# Designing a minibinder for a HEPN domain protein

The target is a HEPN domain-containing protein from Rhodobacterales, and the sequence used here may be one domain of it. The site is a largely helical surface, lined with aromatic side chains and bordered by loops.

Target sequence: MANEDKYSAVGLFNYAHSYAASAIELEGSSIDATHPDAVVYYLYFHAIELYLKSYLLAYGNTAEQLRQKYGHNVRKLANACAALGLTLEDGDVQVIDLMKETDNVISSRYLRTGHHTRLPFIAFQETCYRLHEQICTKAYEKVGGQRRPVLRISKKNTLIRPHADH

Starting binder, 80 residues: QSIDEIYENILLDIMPLRYPDISEEAIEDARRALEAYKRGDKEEFRRYFKKLDDDEQKDLLLGLIGLFGATEEEIEDLLN

The two are predicted to dock like this:
């Protein structure tokens, strides 16, 4: 099976939803792991990138164009989405800037574990929710009759999880 | 299925979503590098890691840090 079958607007949207939903579920769970918070941030990180890519694919970009124009630069991806009418709140811009800073650290070979924990889980969850709600209709535009995934936010995390202290 | 197997599958499933032109051979090389990391076999890790291109290497390192809890010191030692 060619990788291109997964790399469609609806394909990436569904993966983004799966990773965001998993992050929300793990965030509230008690798992026996040495670094459970890092896994949650990792899943949110990739969910957000995939949501943005799904939007650009839905507007006619090809996989090659995304790789060549934007690569994995989440700020460029977000700017391109905003140019197509996607709304980014101030909190979304903060999340995206943190994701770009994390990528710069890895690319420069100066690794700083825990960098992504400078924002609380709720910031990532809210960004995923706002992206999901805005992108879903466009991502499914050419897919008729199918049930669309719903991203359920956790009221527990919005009310009781404090900002992570770094 | 152990939690380490779940994390391995997540890492390897994400790679083609980020690099749609990634070869099956590159994914297998990443798998072998990851299995070597999990066993503590640094020589075998480096053997398969160096077969990956720069983007694939970065994604594997991000997965080691985010999913498997690798420290900066461990990563520097692996890349030695």
């Amino acid at each position: 099976m060619a990788n291109e079958d997964k790399y469609s607007a609806v394909g990436l949207f569904n993966y983004a939803h799966s990773y965001a939903a998993s992050a929300i579920e793990l965030e509230g769970s008690s798992i026996d792991a040495t670094h459970p918070d890092a896994v949650v941030y990792y899943l949110y990180f990739h969910a957000i990138e995939l949501y943005l890519k799904s939007y650009l694919l839905a507007y006619g970009n090809t996989a090659e164009q995304l790789r060549q124009k934007y690569g994995h630069n989440v700020r460029k991806l977000a700017n391109a989405c905003a140019a197509l009418g996607l709304t980014l709140e101030d909190g979304d811009v903060q999340v995206i800037d943190l994701m770009k800073e994390t990528d710069n650290v890895i690319s420069s070979r100066y690794l700083r574990t825990g960098h992504h924990t400078r924002l609380p889980f709720i910031a990532f969850q809210e960004t995923c929710y706002r992206l999901h709600e805005q992108i879903c209709t466009k991502a499914y535009e050419k897919v008729g009759g199918q049930r669309r995934p719903v991203l359920r936010i956790s009221k527990k995390n919005t009310l009781i999880r404090p900002h992570a202290d770094h | 299925q152990s939690i380490d197997e779940i994390y391995e599958n997540i890492l390897l499933d994400i790679m083609p979503l980020r690099y749609p032109d990634i070869s099956e051979e590159a994914i297998e090389d990443a798998r072998r590098a990851l299995e070597a990391y999990k066993r503590g076999d640094k020589e075998e890790f480096r053997r398969y890691f160096k077969k990956l291109d720069d983007d694939e290497q970065k994604d594997l390192l991000l997965g080691l840090i985010g999913l498997f809890g690798a420290t900066e010191e461990e990563i520097e030692d692996l890349l030695n």

All structures and changes in binding described here come from computation, not measurement. Each design makes one or two swaps in the binder and is compared with the best design so far.

## Contacts along the binder's helices

How should D13E/K58E rank against the starting binder?

Prediction: Above it, and both swaps are kept. In helix 1, Asp13 only grazes the target's Tyr19, whereas the longer Glu13 hydrogen-bonds to it and rests against the target's Tyr15. In helix 4, Glu58 gives up the salt bridge from Lys58 to the target's Asp103 but still meets Ile106. Extra reach at 13 may help, though this design cannot divide the credit.

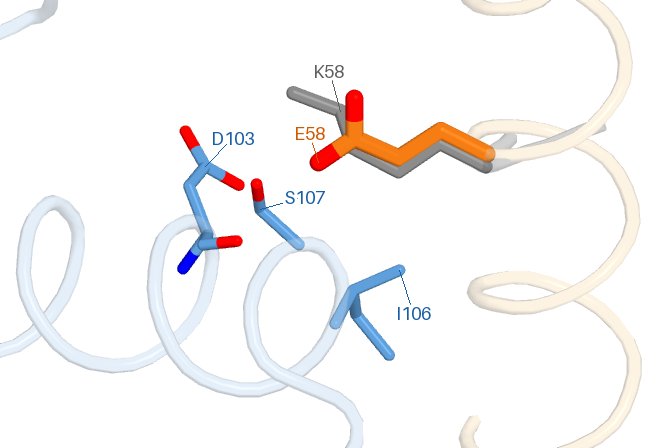
K58E beside the target's Asp103, Ile106 and Ser107, with the old side chain gray, the new one orange and target residues blue. Here and below, any dashes link polar atoms that lie close in one sampled model; only those that persist from model to model count as bonds in the text.

Is binding preserved with L17F/E72K?

Prediction: No, it is greatly reduced. Leu17 in helix 1 lies against the target's Tyr15, Tyr19 and Leu50; phenylalanine keeps Tyr15 but trades the others for Lys6 and Leu12. In helix 5, Lys72 loses the glutamate's contact with the target's Leu111. A poorly fitting ring or a positive charge near the target's Arg112 could be responsible.

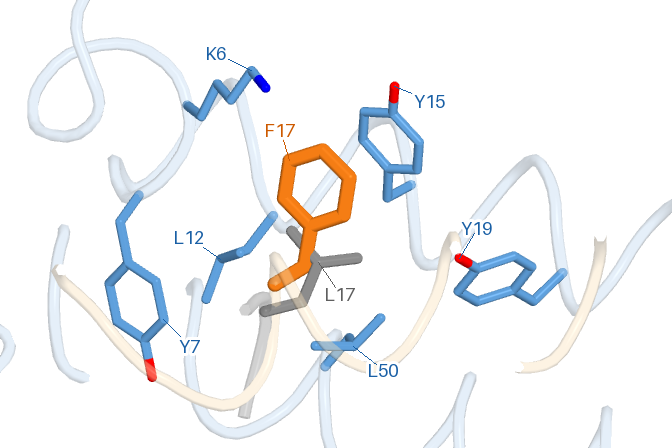
L17F among the target's Lys6, Leu12, Tyr15, Tyr19 and Leu50.

If the best design so far acquires E13D/F68L, which way does binding move?

Prediction: Sharply downward, most likely. Asp13 loses the hydrogen bond to the target's Tyr19 and the contact with Tyr15, and the binder's own Tyr19 loses its hydrogen bond to the target's His72. At the end of helix 4, Leu68 makes a backbone hydrogen bond to the target's His35, which Phe68 only brushes. This and several gains elsewhere apparently fail to compensate.

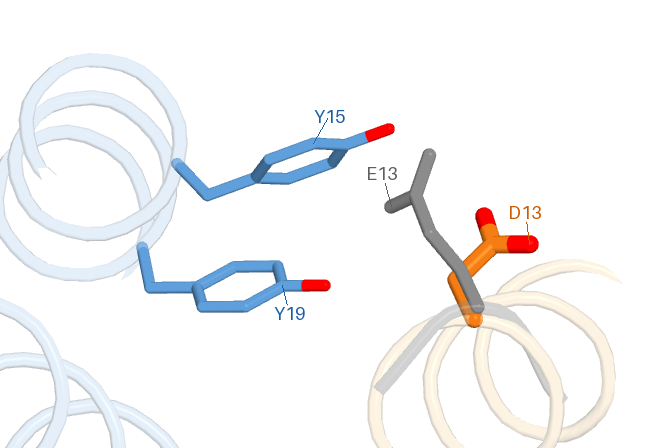
E13D near the target's Tyr15 and Tyr19.

What is the binding outcome of E58R?

Prediction: A reduction. Glu58 touches the target's Ile106, while arginine adds His72, Ser107 and a salt bridge with Asp103. The richer contacts do not explain the loss, though a positive charge may be unwelcome so near the target's Arg109.

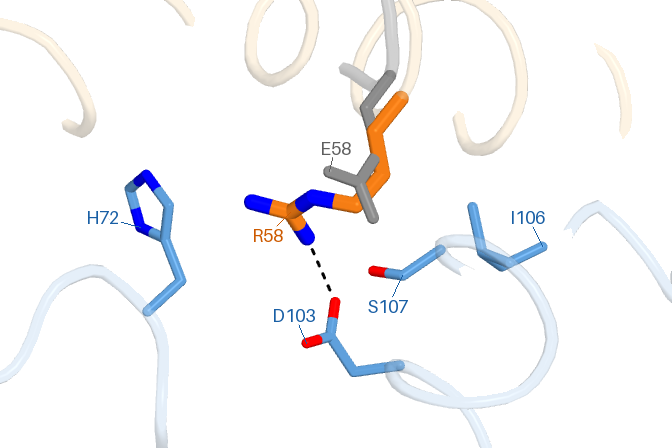
E58R with the target's His72, Asp103, Ile106 and Ser107.

Should E13D on its own be avoided?

Prediction: Yes, binding drops. Aspartate has the same charge as glutamate but is one carbon shorter, and it again loses hold of the target's Tyr15 and Tyr19. Reach therefore seems to matter here. The drop is smaller than with E13D/F68L, suggesting that F68L carries a cost too.

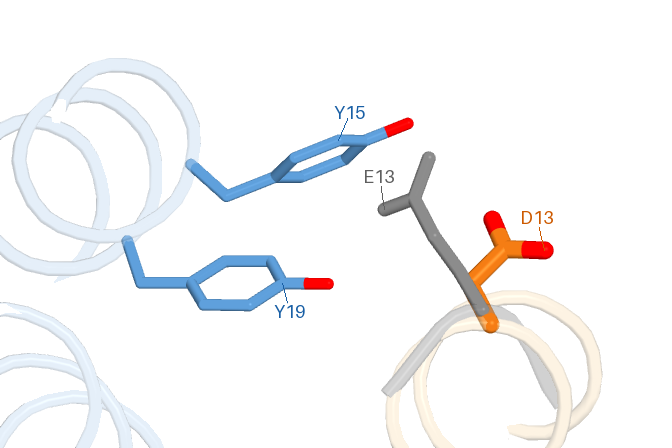
E13D beside the target's Tyr15 and Tyr19.

## Around the target's Lys6 and Val39

Is binding impaired by P16E?

Prediction: Not at all; it is enhanced, and the swap is kept. Pro16 in helix 1 hardly reaches the target's Asn3 and Tyr7, while glutamate forms a salt bridge with the target's Lys6. The binder's Arg18 loses contact with the target's His46, but the new charge pair probably outweighs that. Removing a proline may also steady the helix.

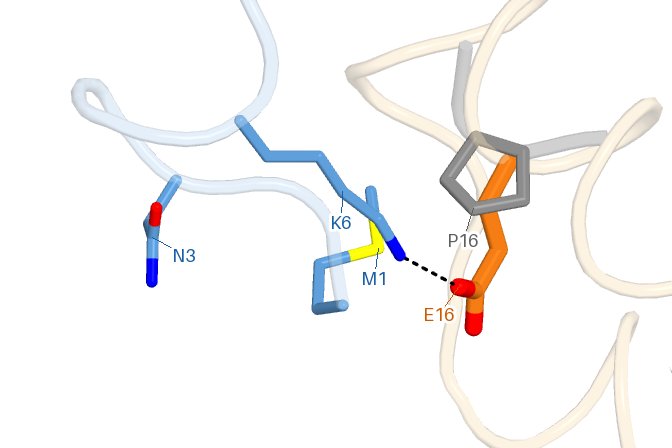
P16E near the target's Met1, Asn3 and Lys6.

Where should L67F rank against the best design so far?

Prediction: Far below it. Leu67 in helix 4 rests on the target's Tyr42. Phenylalanine keeps that contact and adds the target's Val39, so the contacts offer no explanation. The rigid ring may fit this spot less comfortably than leucine.

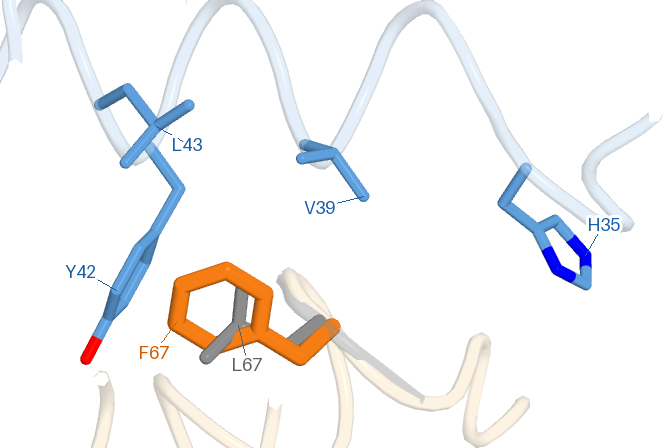
L67F among the target's His35, Val39, Tyr42 and Leu43.

Does binding hold up with Y7D/I22G?

Prediction: No, it falls steeply. The binder's Tyr7 in helix 1 covers the target's Val39, a nonpolar contact that the small, charged aspartate loses. Loop position 22 has no lasting contact with the target before or after, but glycine could loosen the loop, and the binder's nearby Tyr19 does slip off the target's His72. Either swap could be at fault.

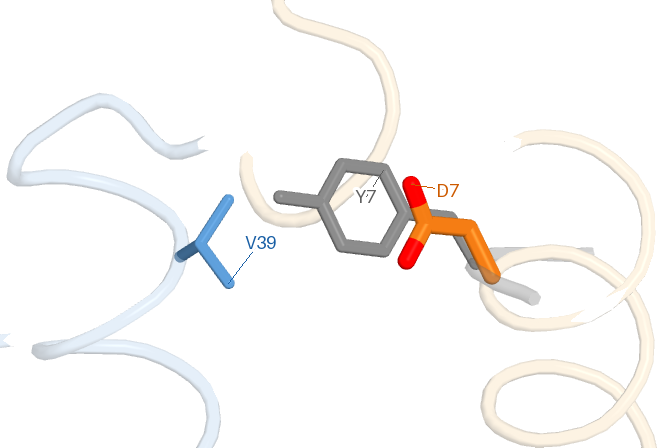
Y7D beside the target's Val39.

## The aromatic patch and its rim

Which direction would binding take with E13F/I14L?

Prediction: Steeply downward, most likely. Before the swaps, Glu13 hydrogen-bonds to the target's Tyr19, and Ile14 nestles against the target's Tyr19, Tyr42 and His46. Afterward the binder cannot be placed reliably, so its new contacts are unknown. Phenylalanine cannot make that hydrogen bond and leucine branches differently from isoleucine, but neither can be singled out.

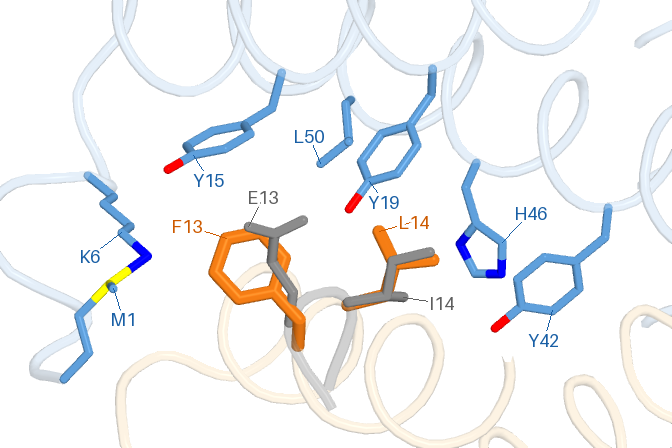
E13F/I14L with target residues including Tyr15, Tyr19, Tyr42 and His46.

What does E72Y do to binding?

Prediction: No meaningful shift, and the swap is not kept. Glu72 only skims the target's Arg112 here, and tyrosine finds no stable partner. Glutamate thus looks dispensable. That points toward L17F in the earlier L17F/E72K loss, although lysine's charge could still contribute.

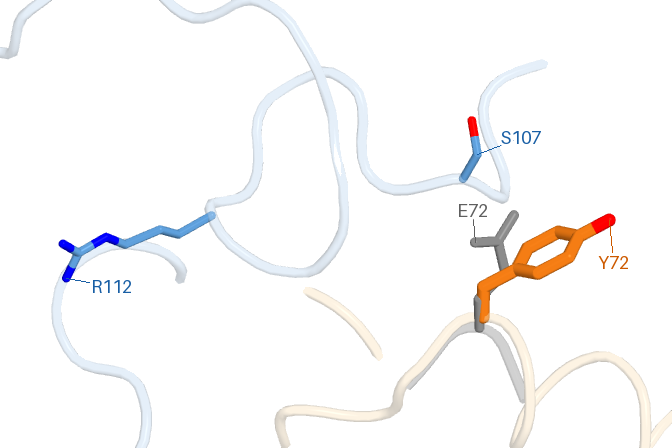
E72Y near the target's Ser107 and Arg112.

Is L62F a swap to avoid?

Prediction: No, it boosts binding and joins the best design so far. Leu62 in helix 4 contacts the target's Tyr42 and Ile106. Phenylalanine keeps both and extends to Phe45, His46 and Thr102. The larger ring probably fills an aromatic pocket that leucine leaves partly empty.

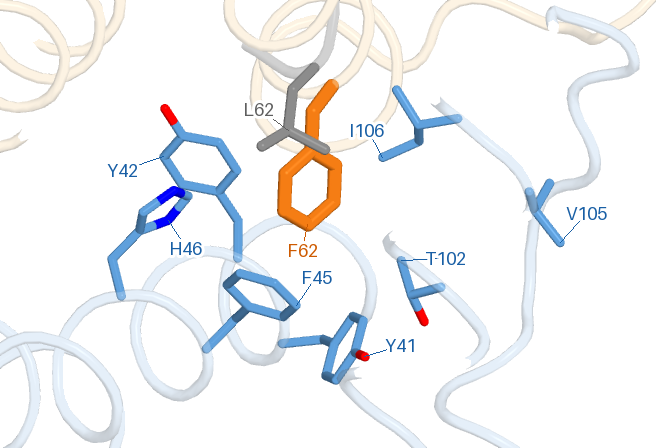
L62F among the target's Tyr42, Phe45, His46, Thr102 and Ile106.

Does I10M impair binding?

Prediction: No, binding is preserved, but with no clear gain the swap is left out. Ile10 in helix 1 sits just at the edge of the target's Tyr19, Tyr42 and Leu43. Flexible methionine settles against Leu43, an exchange of nonpolar side chains that seems to matter little.

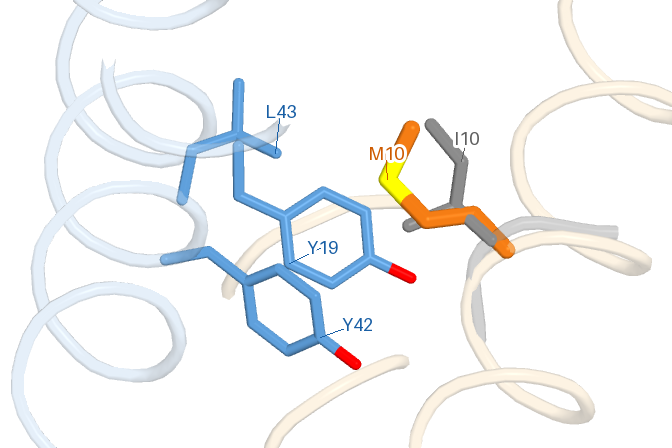
I10M beside the target's Tyr19, Tyr42 and Leu43.

## Toward the target's Arg109 and Arg112

How should L79F rank against the best design so far?

Prediction: Level with it, so Leu79 stays. Neither side chain at this helix 5 position makes a consistent contact with the target, which probably explains why the extra bulk changes so little.

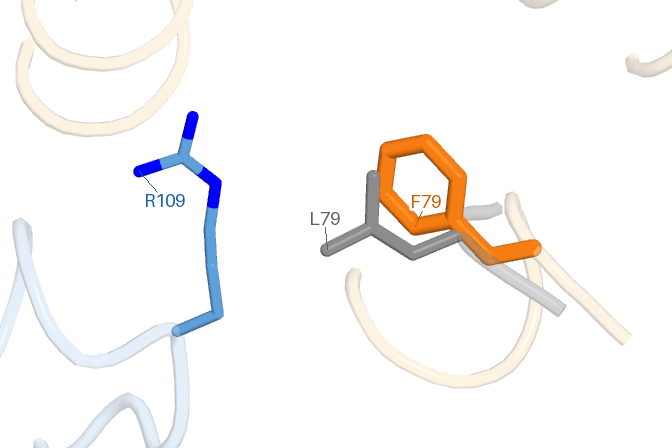
L79F with the target's Arg109.

Is binding preserved with D54N/A70I?

Prediction: Yes, essentially preserved, and neither swap is adopted. Asn54 in helix 4 hydrogen-bonds to the target's Arg109, which Asp54 scarcely meets. Loop position 70 only grazes the target's Thr113, whether alanine or isoleucine. The new hydrogen bond may merely offset the lost negative charge.

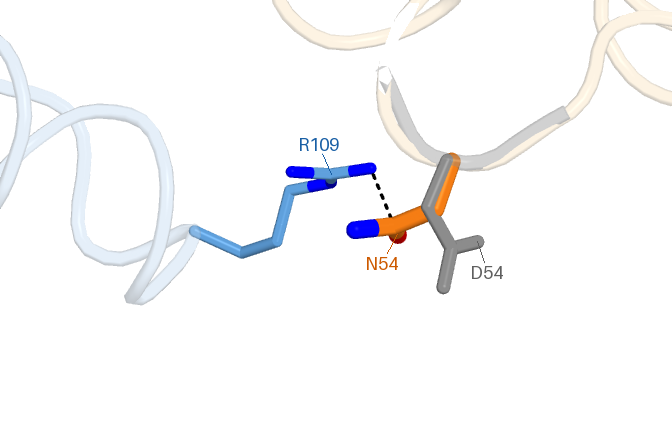
D54N beside the target's Arg109.

If the best design so far takes on P20K/I75E, where does binding go?

Prediction: Downward, most likely. Lys20, in the loop after helix 1, keeps the proline's contact with the target's Tyr7. In helix 5, Glu75 exchanges the isoleucine's nonpolar contact with the target's Leu111 for a salt bridge with Arg112. The binder shifts, gaining some contacts, but its Tyr19 and Asp55 both let go of the target's Arg67 and its Glu58 leaves Ile106. That shift may account for the loss, and either swap could cause it.

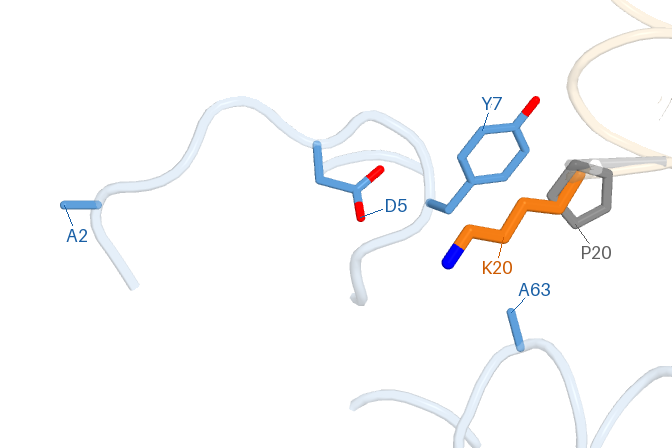
P20K near the target's Ala2, Asp5, Tyr7 and Ala63.

## The assembled interface

The best design overall carries D13E/P16E/K58E/L62F. It is predicted to bind far better than the starting binder, and its interface is modelled with confidence.

Final sequence: QSIDEIYENILLEIMELRYPDISEEAIEDARRALEAYKRGDKEEFRRYFKKLDDDEQEDLLFGLIGLFGATEEEIEDLLN

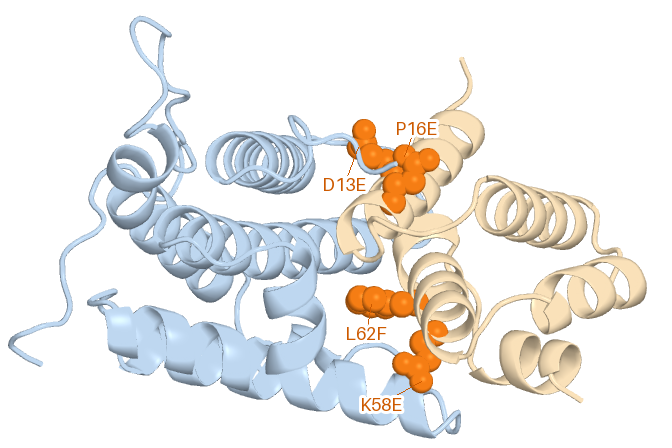
The whole final complex, with the target pale blue, the binder pale orange and side chains that differ from the start as orange spheres.

## What this target wants

The predictions favor an aromatic ring at binder position 62, set among the target's Tyr42, Phe45, His46 and Ile106. They also favor glutamate at 13, long enough to reach the target's Tyr19, and at 16, opposite the target's Lys6. Glutamate beats arginine at 58, and in the final model it pairs with the target's Arg109 and hydrogen-bonds to Ser107, despite lying near the like-charged Asp103.

Leucine is preferred to phenylalanine at 67. The binder's Tyr7, Ile14, Leu17 and Ile75 supply further nonpolar contacts and look worth keeping, although each is changed only alongside another swap. Its Arg18 and Asp55 form salt bridges with the target's Glu49 and Arg67, and its backbone at 66, 67 and 69 hydrogen-bonds to the target's Val39 and His35.

M​ethionine at 10, tyrosine at 72, phenylalanine at 79 and the D54N/A70I pair make little predicted difference. The predictions argue against shortening the side chain at 13, placing arginine at 58 or a ring at 67, and assuming that more contacts alone make a better design.